The target is a bacterial HTH cro/C1-type domain-containing protein.

Target sequence: MSQIPLVSGTIKQLLKQRQLTYKDVAAHLQLSEASVKRMFSNEQFSLQKLENICELLQLTLCDLFEISQTQQAQISQLSAQQEQELMDNPKLFLVAVCVRDGWLFEDIVSHYRIDEFECIRLLARLDKLNMIQLLPNNNYKLLIAQDFSWIPGGPLEKYIEQQVIGKFLQGDFNQEDSYRFYLRGSYSDATISIIKRRLQQLTKEVAQLNEQDIKLPLNKRQGVGLLMAMRPWQLGQFKSMLRESPDPEGEIR

Starting minibinder: SDYSSKEEEAEAEAEARRVVAKMLGASGDDDVDDVLSNYNVSFYFFYVGDDDDGNVKLTVVVYYVDRRTGKAEAATVDVTVRRR

Structure prediction before any mutation:
Amino acid sequence: MSQIPLVSGTIKQLLKQRQLTYKDVAAHLQLSEASVKRMFSNEQFSLQKLENICELLQLTLCDLFEISQTQQAQISQLSAQQEQELMDNPKLFLVAVCVRDGWLFEDIVSHYRIDEFECIRLLARLDKLNMIQLLPNNNYKLLIAQDFSWIPGGPLEKYIEQQVIGKFLQGDFNQEDSYRFYLRGSYSDATISIIKRRLQQLTKEVAQLNEQDIKLPLNKRQGVGLLMAMRPWQLGQFKSMLRESPDPEGEIR
Amino acid sequence: SDYSSKEEEAEAEAEARRVVAKMLGASGDDDVDDVLSNYNVSFYFFYVGDDDDGNVKLTVVVYYVDRRTGKAEAATVDVTVRRR
């Protein structure tokens, strides 16, 4: 399937960034401005015209394709409606997780109790919700970023808090590919900000690694949950041992 | 565009996959999918014209990204397919 329409948008953005107009493109290609306008309106480019436009932009064709694929719009946060639809429809949520992980249609149907008709309807629903772009032969293009964030206080966060975190943390962490660590400390506001920034960086790095790995065959991957959390915290047992009226001038805050 | 069938693009894609897989080390047609499973592959189709027999000539630009290294490359494959 040709992806030329996707690169048309990328070219328009790059021209704008470099303060180039269709008049500049027309001069470079030795075409009329009207012909250039039609070329972009129809999203139809010959390979030679694309190479010449790349020359104007001081890019290679490979650079253009890389930029275009990076610029494909990805949703970094779902809407409240999208989250609620997933929470109301457990099989829809399951298929959404599978497509986020790059599962083929055949893998979903063979692994889960979802028949072909049902899976097609669920994929069509995800397409209608703008979470995927449905393609021929039950293929799809994922529109959700690998590091998307849930709505604070929204339906997905409530589900994770109530149904997922407790079971995850109470699991077996003595296996080779497991890691669990509890750290408590007292930190300045500046130190807290440093730690938060490092956790946010790690989240982005993990999402980038996942984007590379979802391209691998399913049998070359292992499902892993990763939870990162930091909050003001005191063990409840210690809280009950506090003196009720400490000296305000000597109180540590 | 002077061709109108996704069948023409599918045929060109299959040939482009085989050529790129062979370039990347495939021994024959049976291991094309195994070799290409190591890459994220995208296809761009450009109509070049017709040959003397009325077959469709396409240039297929194959953009592929190594899943292990993230290195991206492009290869060009000229394909002639039967007009459908």

Every structure and outcome described here was computed, and none was measured.

## Variant 1

Four binder residues were mutated: Asn40 to Arg, Lys57 to Arg, Arg67 to Phe and Thr76 to Lys. None had made lasting contact with the target. Predicted affinity rose, and this variant became the parent.

The binder shifted position. Arg40 hydrogen-bonded to target Gln69 and formed a salt bridge with Asp127, while Phe67 lay against target Ala124, Asp127 and Lys128. Lys76 met target Leu47 and paired with Glu51; Arg57 stayed unengaged. Complementary charges and added packing probably helped, though their shares could not be separated.

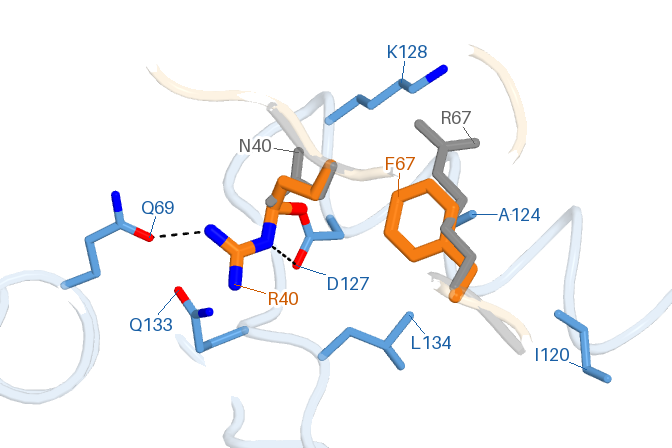
Arg67 to Phe and Asn40 to Arg near target Gln69, Ala124, Asp127 and Lys128, with the old binder laid onto the new pose (old side chains gray, new orange, target blue). The close-ups each come from a single predicted structure, whose polar contacts are dashed; a bond that most other predictions lack is treated as absent in the text.

## Variant 2

Binder Lys6 was changed to Ser and Val61 to Phe. Lys6 had no stable partner, whereas Val61, on the second strand, touched target Leu47 and Phe65. The prediction was a large regression from the parent.

Ser6 remained unengaged. Phe61 reached target Leu61 and Phe65 but lost Leu47, suggesting that a ring fitted this hydrophobic patch less well than compact valine.

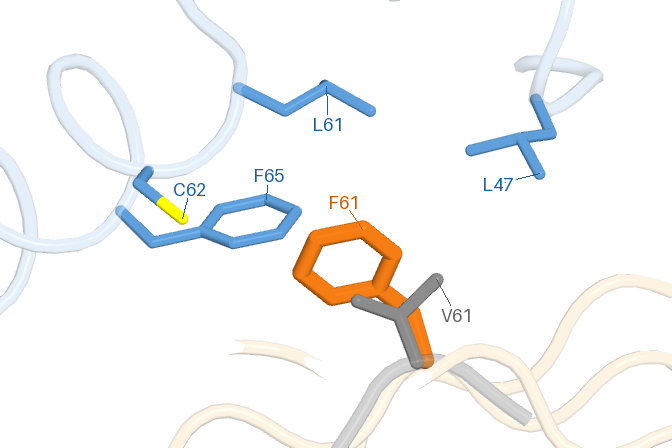
Val61 to Phe beside target Leu47, Leu61, Cys62 and Phe65.

## Variant 3

On the binder's third strand, Ala72 was changed to Ser and Ala74 to Lys. Both alanines had grazed target Cys62. With these mutations, binding was expected to be much poorer.

The variant could not be placed reliably on the target. Lysine may have brought an unpaired charge against a largely nonpolar surface, where shedding water is costly.

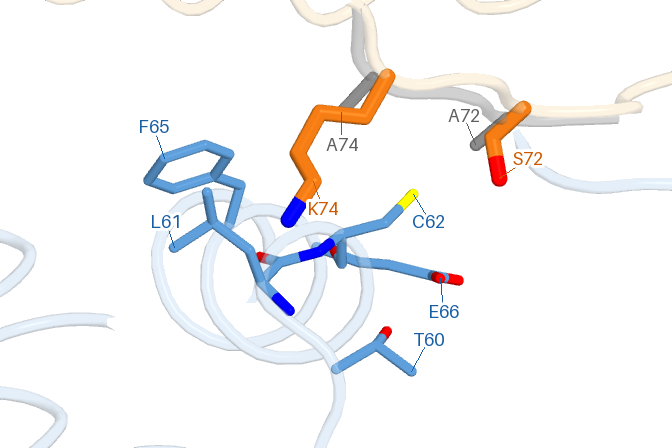
Ala72 to Ser and Ala74 to Lys, laid onto the parent's pose near target Leu61, Cys62 and Phe65.

## Variant 4

The binder mutations were Tyr39 to Phe, Arg40 to Val and Thr59 to Asp. Tyr39 had no regular contact, Arg40 engaged target Gln69 and Asp127, and Thr59 brushed target Leu47. The variant was predicted to bind far more loosely than the parent.

Val40 touched target Asp127 and Leu134 but could form neither of arginine's polar bonds. Phe39 and Asp59 added nothing, and binder Lys76 lost its salt bridge to target Glu51. Losing both charge pairs plausibly contributed.

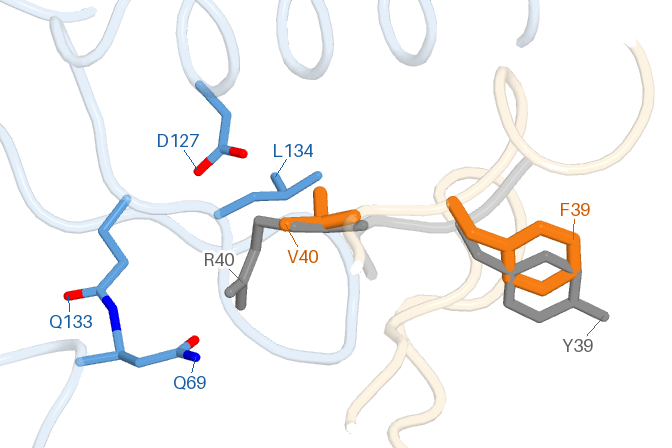
Arg40 to Val and Tyr39 to Phe, with target Gln69, Asp127, Gln133 and Leu134.

## Variant 5

This binder carried Tyr39 to Asn, Arg40 to Lys, Gly70 to Asp and Lys76 to Arg. In the parent, Tyr39 was unengaged, Arg40 held target Gln69 and Asp127, Gly70 skimmed target Leu135 and Pro136, and Lys76 met target Leu47 and Glu51. Computed affinity went down.

In a shifted pose, Arg76 kept lysine's contacts, but Asn39, Lys40 and Asp70 held none. Binder Ala74 settled against target Cys62, while binder Tyr44 lost a hydrogen bond to target Gln3. Positive charge alone seemed insufficient at position 40, where arginine's broad guanidinium group could serve two partners.

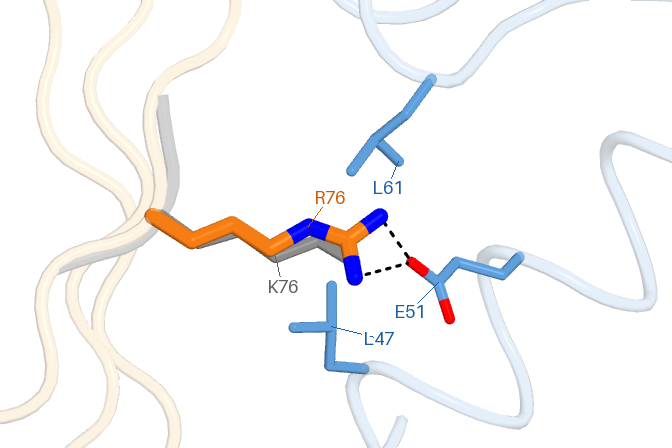
Lys76 to Arg near target Leu47, Glu51 and Leu61, with the old binder laid onto the new pose.

## Variant 6

The binder received Arg40 to Leu, Tyr44 to Ile, Phe46 to Ile and Phe67 to Leu. On the target, Arg40 had engaged Gln69 and Asp127; Tyr44, Gln3, Val7, Phe65 and Gln69; Phe46, Ile4, Ser46, Leu47 and Leu50; and Phe67, Ala124, Asp127 and Lys128. The modelled result fell far short of the parent.

No dependable complex emerged. A charge and three rings had gone together, so no single loss could be blamed.

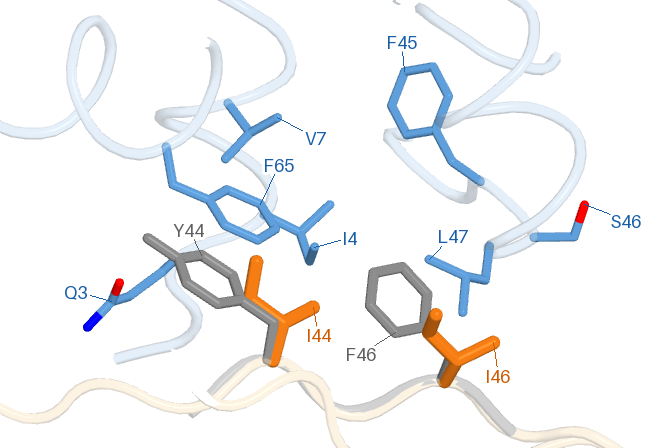
Tyr44 to Ile and Phe46 to Ile, laid onto the parent's pose near target Gln3, Ile4, Leu47 and Phe65.

## Variant 7

Binder Ser37 was changed to Ala, Arg40 to Ser, Tyr44 to Phe and Phe67 to Asn. Ser37 had lightly touched target Lys128, Tyr44 had hydrogen-bonded to target Gln3 and Gln69, and Arg40 and Phe67 had both met target Asp127. So altered, the binder was predicted to hold much more weakly.

Its placement was uncertain. Short polar side chains at 40 and 67 probably could not replace the salt bridge and aromatic surface.

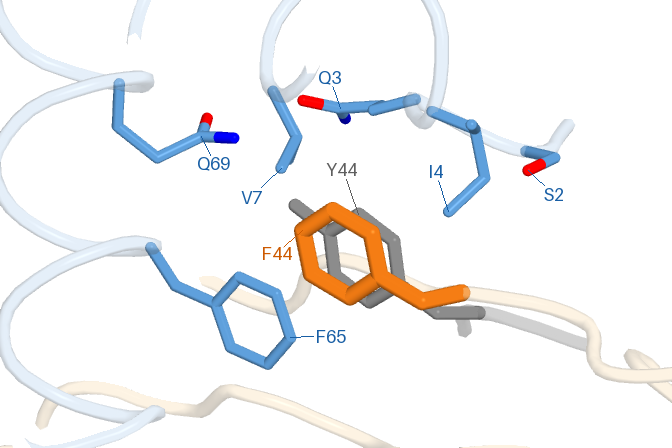
Tyr44 to Phe among target Gln3, Ile4, Val7, Phe65 and Gln69.

## Variant 8

The binder mutations were Ser42 to Asp, Tyr44 to Leu and Phe67 to Leu. Ser42 and Tyr44 had both hydrogen-bonded to target Gln69, and Phe67 had covered target Ala124, Asp127 and Lys128. Predicted binding was far looser than the parent's.

No binding arrangement was well supported. Asp42 may have been repelled by target Asp127, although both leucines also changed the packing.

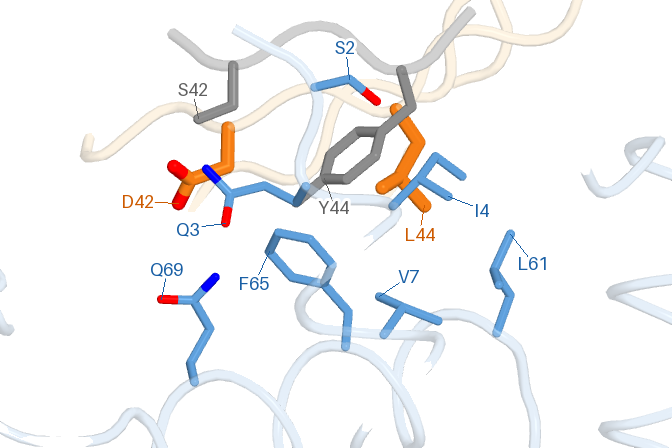
Tyr44 to Leu and Ser42 to Asp near target Gln3, Phe65 and Gln69.

## Variant 9

This binder combined Tyr39 to Asn, Arg40 to Val and Tyr44 to Phe. Tyr39 lacked a partner, Arg40 bonded to target Gln69 and Asp127, and Tyr44 to target Gln3 and Gln69. Computed affinity dropped steeply.

The model found no trustworthy pose. As in variant 4, valine could not pair with target Asp127, a plausible shared cause.

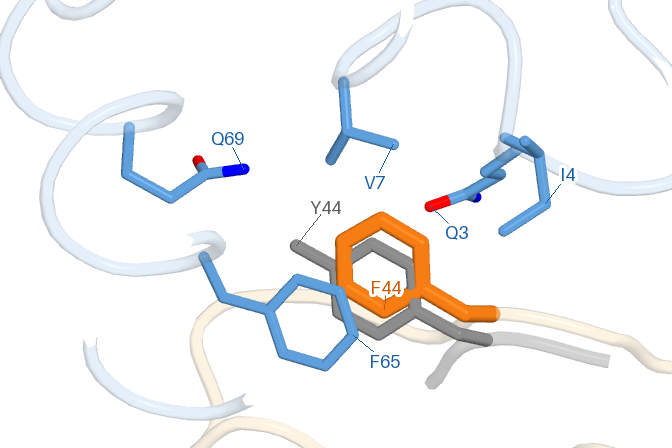
Tyr44 to Phe beside target Gln3, Val7, Phe65 and Gln69.

## Variant 10

Binder Phe46 was changed to Ile and Arg68 to Tyr. Phe46 had nestled among target Ile4, Ser46, Leu47 and Leu50, while Arg68, in a loop, had no persistent contact. The pair was predicted to be a major step back from the parent.

The complex was poorly defined. Shorter, beta-branched isoleucine probably could not fill the ring's site, though an effect of Tyr68 was not excluded.

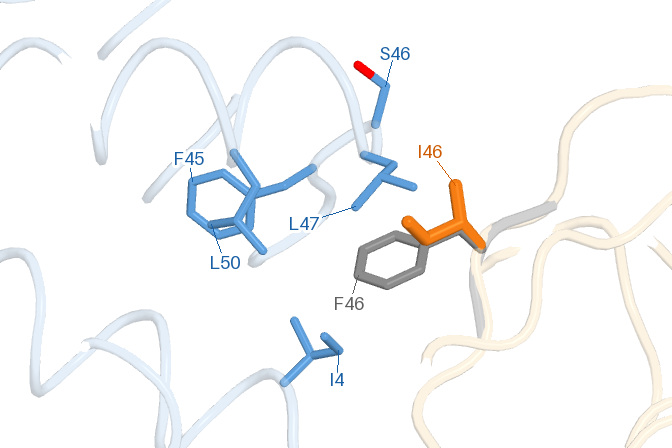
Phe46 to Ile, laid onto the parent's pose among target Ile4, Phe45, Ser46, Leu47 and Leu50.

## Variant 11

The binder took Ser37 to Asp, Phe46 to Tyr, Gly70 to Lys and Ala74 to Val. Phe46 had occupied the site around target Ile4 and Leu50; the other three had only grazed the target, Ser37 at Lys128, Gly70 at Leu135 and Pro136, and Ala74 at Cys62. Much poorer binding was expected.

No convincing pose was obtained. Tyrosine's hydroxyl may have suited the hydrophobic site badly, but three other mutations clouded that inference.

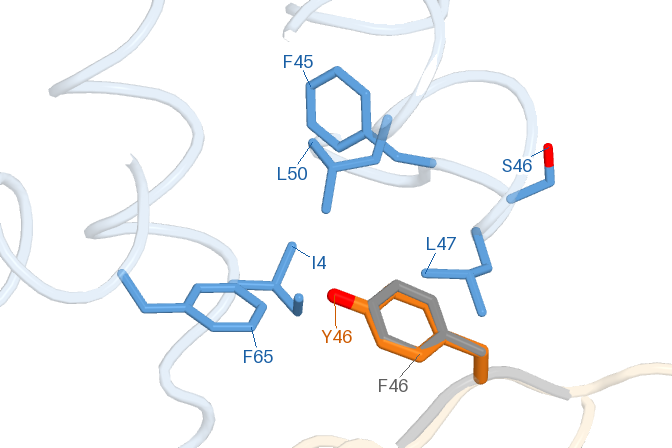
Phe46 to Tyr, laid onto the parent's pose near target Ile4, Leu47, Leu50 and Phe65.

## Variant 12

Binder Ser42 was changed to Arg and Ala74 to Leu. Ser42 had hydrogen-bonded to target Gln69, and Ala74 had just reached target Cys62. The variant was predicted to bind more tightly and became the new parent.

Arg42 kept the hydrogen bond and also lay along Gln69, while Leu74 spread across target Leu61, Cys62 and Phe65. Binder Arg40 lost its bond to Gln69, and binder Tyr63 its contact there. Leucine likely supplied nonpolar reach without lysine's charge or valine's branching near the backbone, but neither mutation was tested alone.

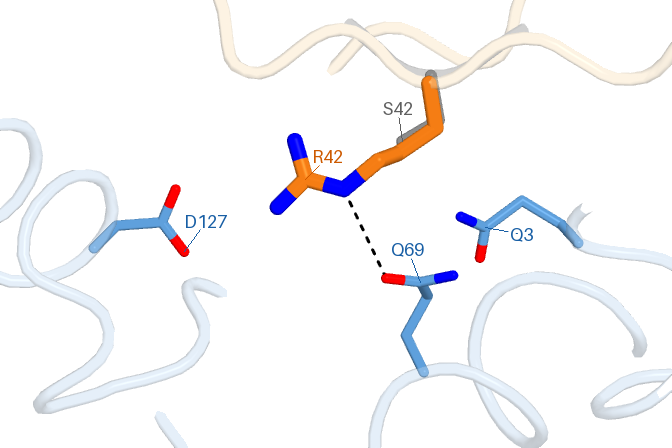
Ser42 to Arg with target Gln3, Gln69 and Asp127.

## Variant 13

The binder mutations were Ser1 to Lys and Val61 to Tyr. Ser1 had brushed target Gln44, and Val61 rested against target Leu47. Modelled affinity fell sharply.

The binder could not be positioned with confidence. Together with variant 2, this suggested too little room for a ring at binder position 61.

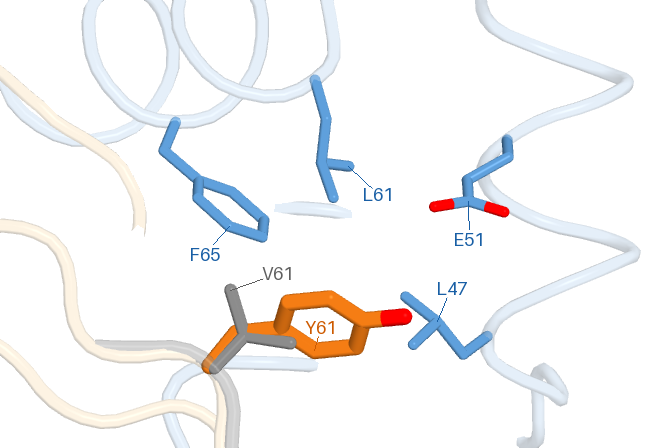
Val61 to Tyr, laid onto the parent's pose near target Leu47, Glu51, Leu61 and Phe65.

## Variant 14

Binder Ser27 was changed to Arg, Tyr44 to Ala and Asp78 to Pro. Only Tyr44 had engaged the target, touching Gln3, Val7 and Phe65 and hydrogen-bonding to Gln69. The prediction was an improvement on the parent, which this variant replaced.

Arg27 and Pro78 formed no lasting contacts. The pose shifted, and Ala44 met target Ile4 and Phe65. Binder Phe43 gained a backbone-to-backbone hydrogen bond with target Gln3, binder Arg42 leaned on the same residue, and binder Phe45 met target Ser2. Alanine may have let the first strand approach the target's N-terminus, which the bulkier Ile, Leu and Phe tried earlier would not readily allow.

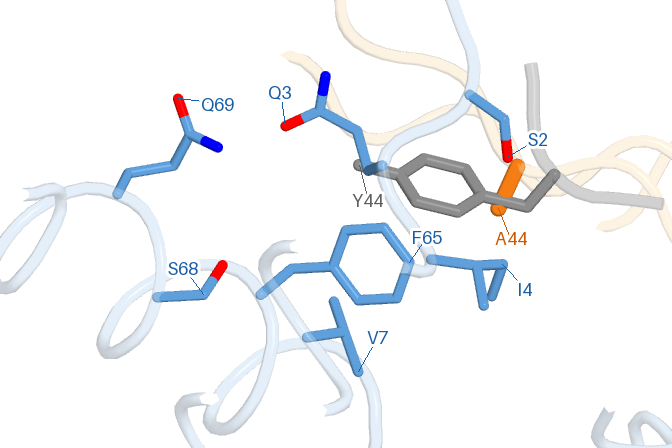
Tyr44 to Ala near target Ser2, Gln3, Ile4, Phe65 and Gln69.

## Variant 15

This binder carried Phe45 to Gly, Tyr63 to Phe and Glu73 to Ala. On the target, Phe45 had touched Ser2, Tyr63 had covered Cys62, Phe65, Glu66 and Gln69, and Glu73 had skimmed Cys62. With these changes, binding was expected to be far poorer.

Phe63 and Ala73 kept their predecessors' contacts, but Gly45 had none. Binder Arg40 gained a salt bridge to target Asp127, and binder Phe67 reached target Ala124. However, three binder-to-target hydrogen bonds vanished: Arg40 to the Leu134 backbone, Arg42 to Gln69, and Phe43 to Gln3. Flexible glycine may have loosened the strand that carried all three.

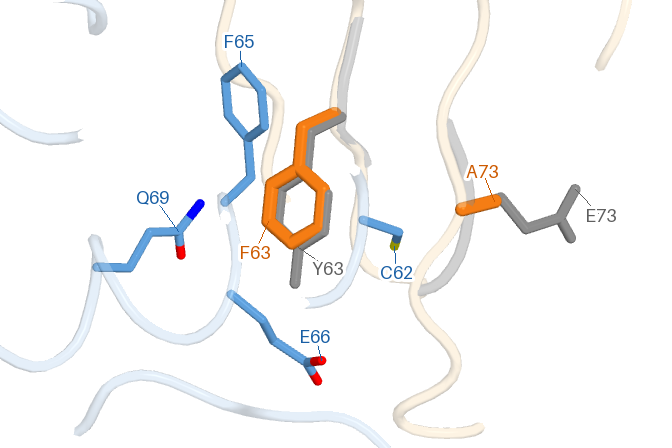
Tyr63 to Phe and Glu73 to Ala near target Cys62, Phe65, Glu66 and Gln69, with the old binder laid onto the new pose.

## Variant 16

The binder received Ser1 to Gly, Arg42 to Ile, Phe43 to Trp and Tyr63 to Gln. On the target, Ser1 had grazed Gln44; Arg42 had engaged Gln3, Gln69 and Asp127; Phe43 had bonded to the Gln3 backbone; and Tyr63 had covered Cys62, Phe65, Glu66 and Gln69. Predicted binding was much looser than the parent's.

No reliable complex formed in the model. Losing arginine's polar bonds and tyrosine's broad face together was a plausible cause.

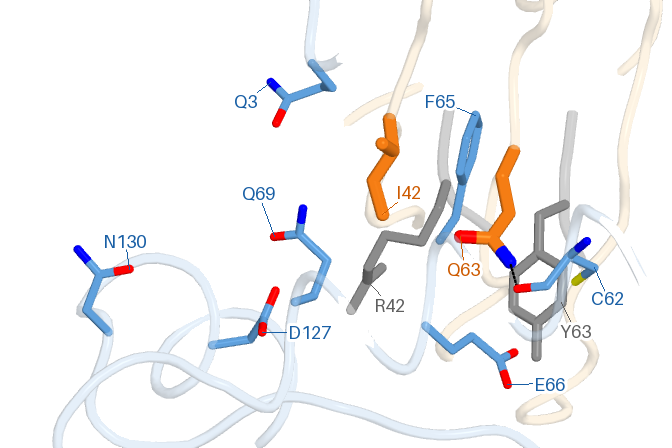
Tyr63 to Gln and Arg42 to Ile near target Gln3, Phe65, Gln69 and Asp127.

## What the predictions favor

The best design was variant 14, which retained the mutations of variants 1 and 12. It was predicted to bind far better than the starting design, with a confidently modelled interface.

Final minibinder: SDYSSKEEEAEAEAEARRVVAKMLGARGDDDVDDVLSNYRVRFAFFYVGDDDDGNVRLTVVVYYVDFRTGKAELAKVPVTVRRR

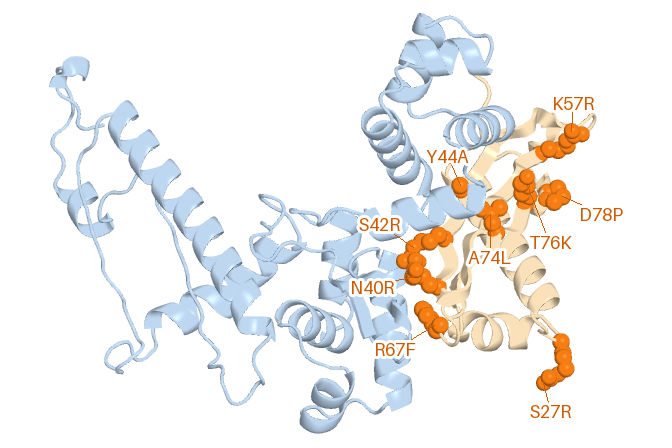
The final complex, with the target pale blue, the binder pale orange and side chains that differ from the start shown as orange spheres.

The predictions favored nonpolar cover for target Ile4, Leu47, Leu50, Leu61, Cys62 and Phe65, with each binder side chain sized to its site: Phe at 46, compact Val at 61, Leu at 74 and Tyr at 63. Small Ala at 44 accompanied a backbone hydrogen bond from binder Phe43 to target Gln3, with binder Phe45 against target Ser2.

Around this core, they favored positive side chains. Binder Arg40 and Arg42 shared target Gln69, with Arg40 also bonding to the target's Leu134 backbone and Arg42 pairing with its Asp127. Binder Lys76 paired with target Glu51. Nearer the target's C-terminus, binder Phe67 covered Leu134 and Leu135.

The changes to avoid appeared to be rings at binder position 61, charge at 74, Asp at 42, Gly at 45, and replacement of Arg40 or Phe46. Because mutations always came in groups, each of these preferences remained an inference.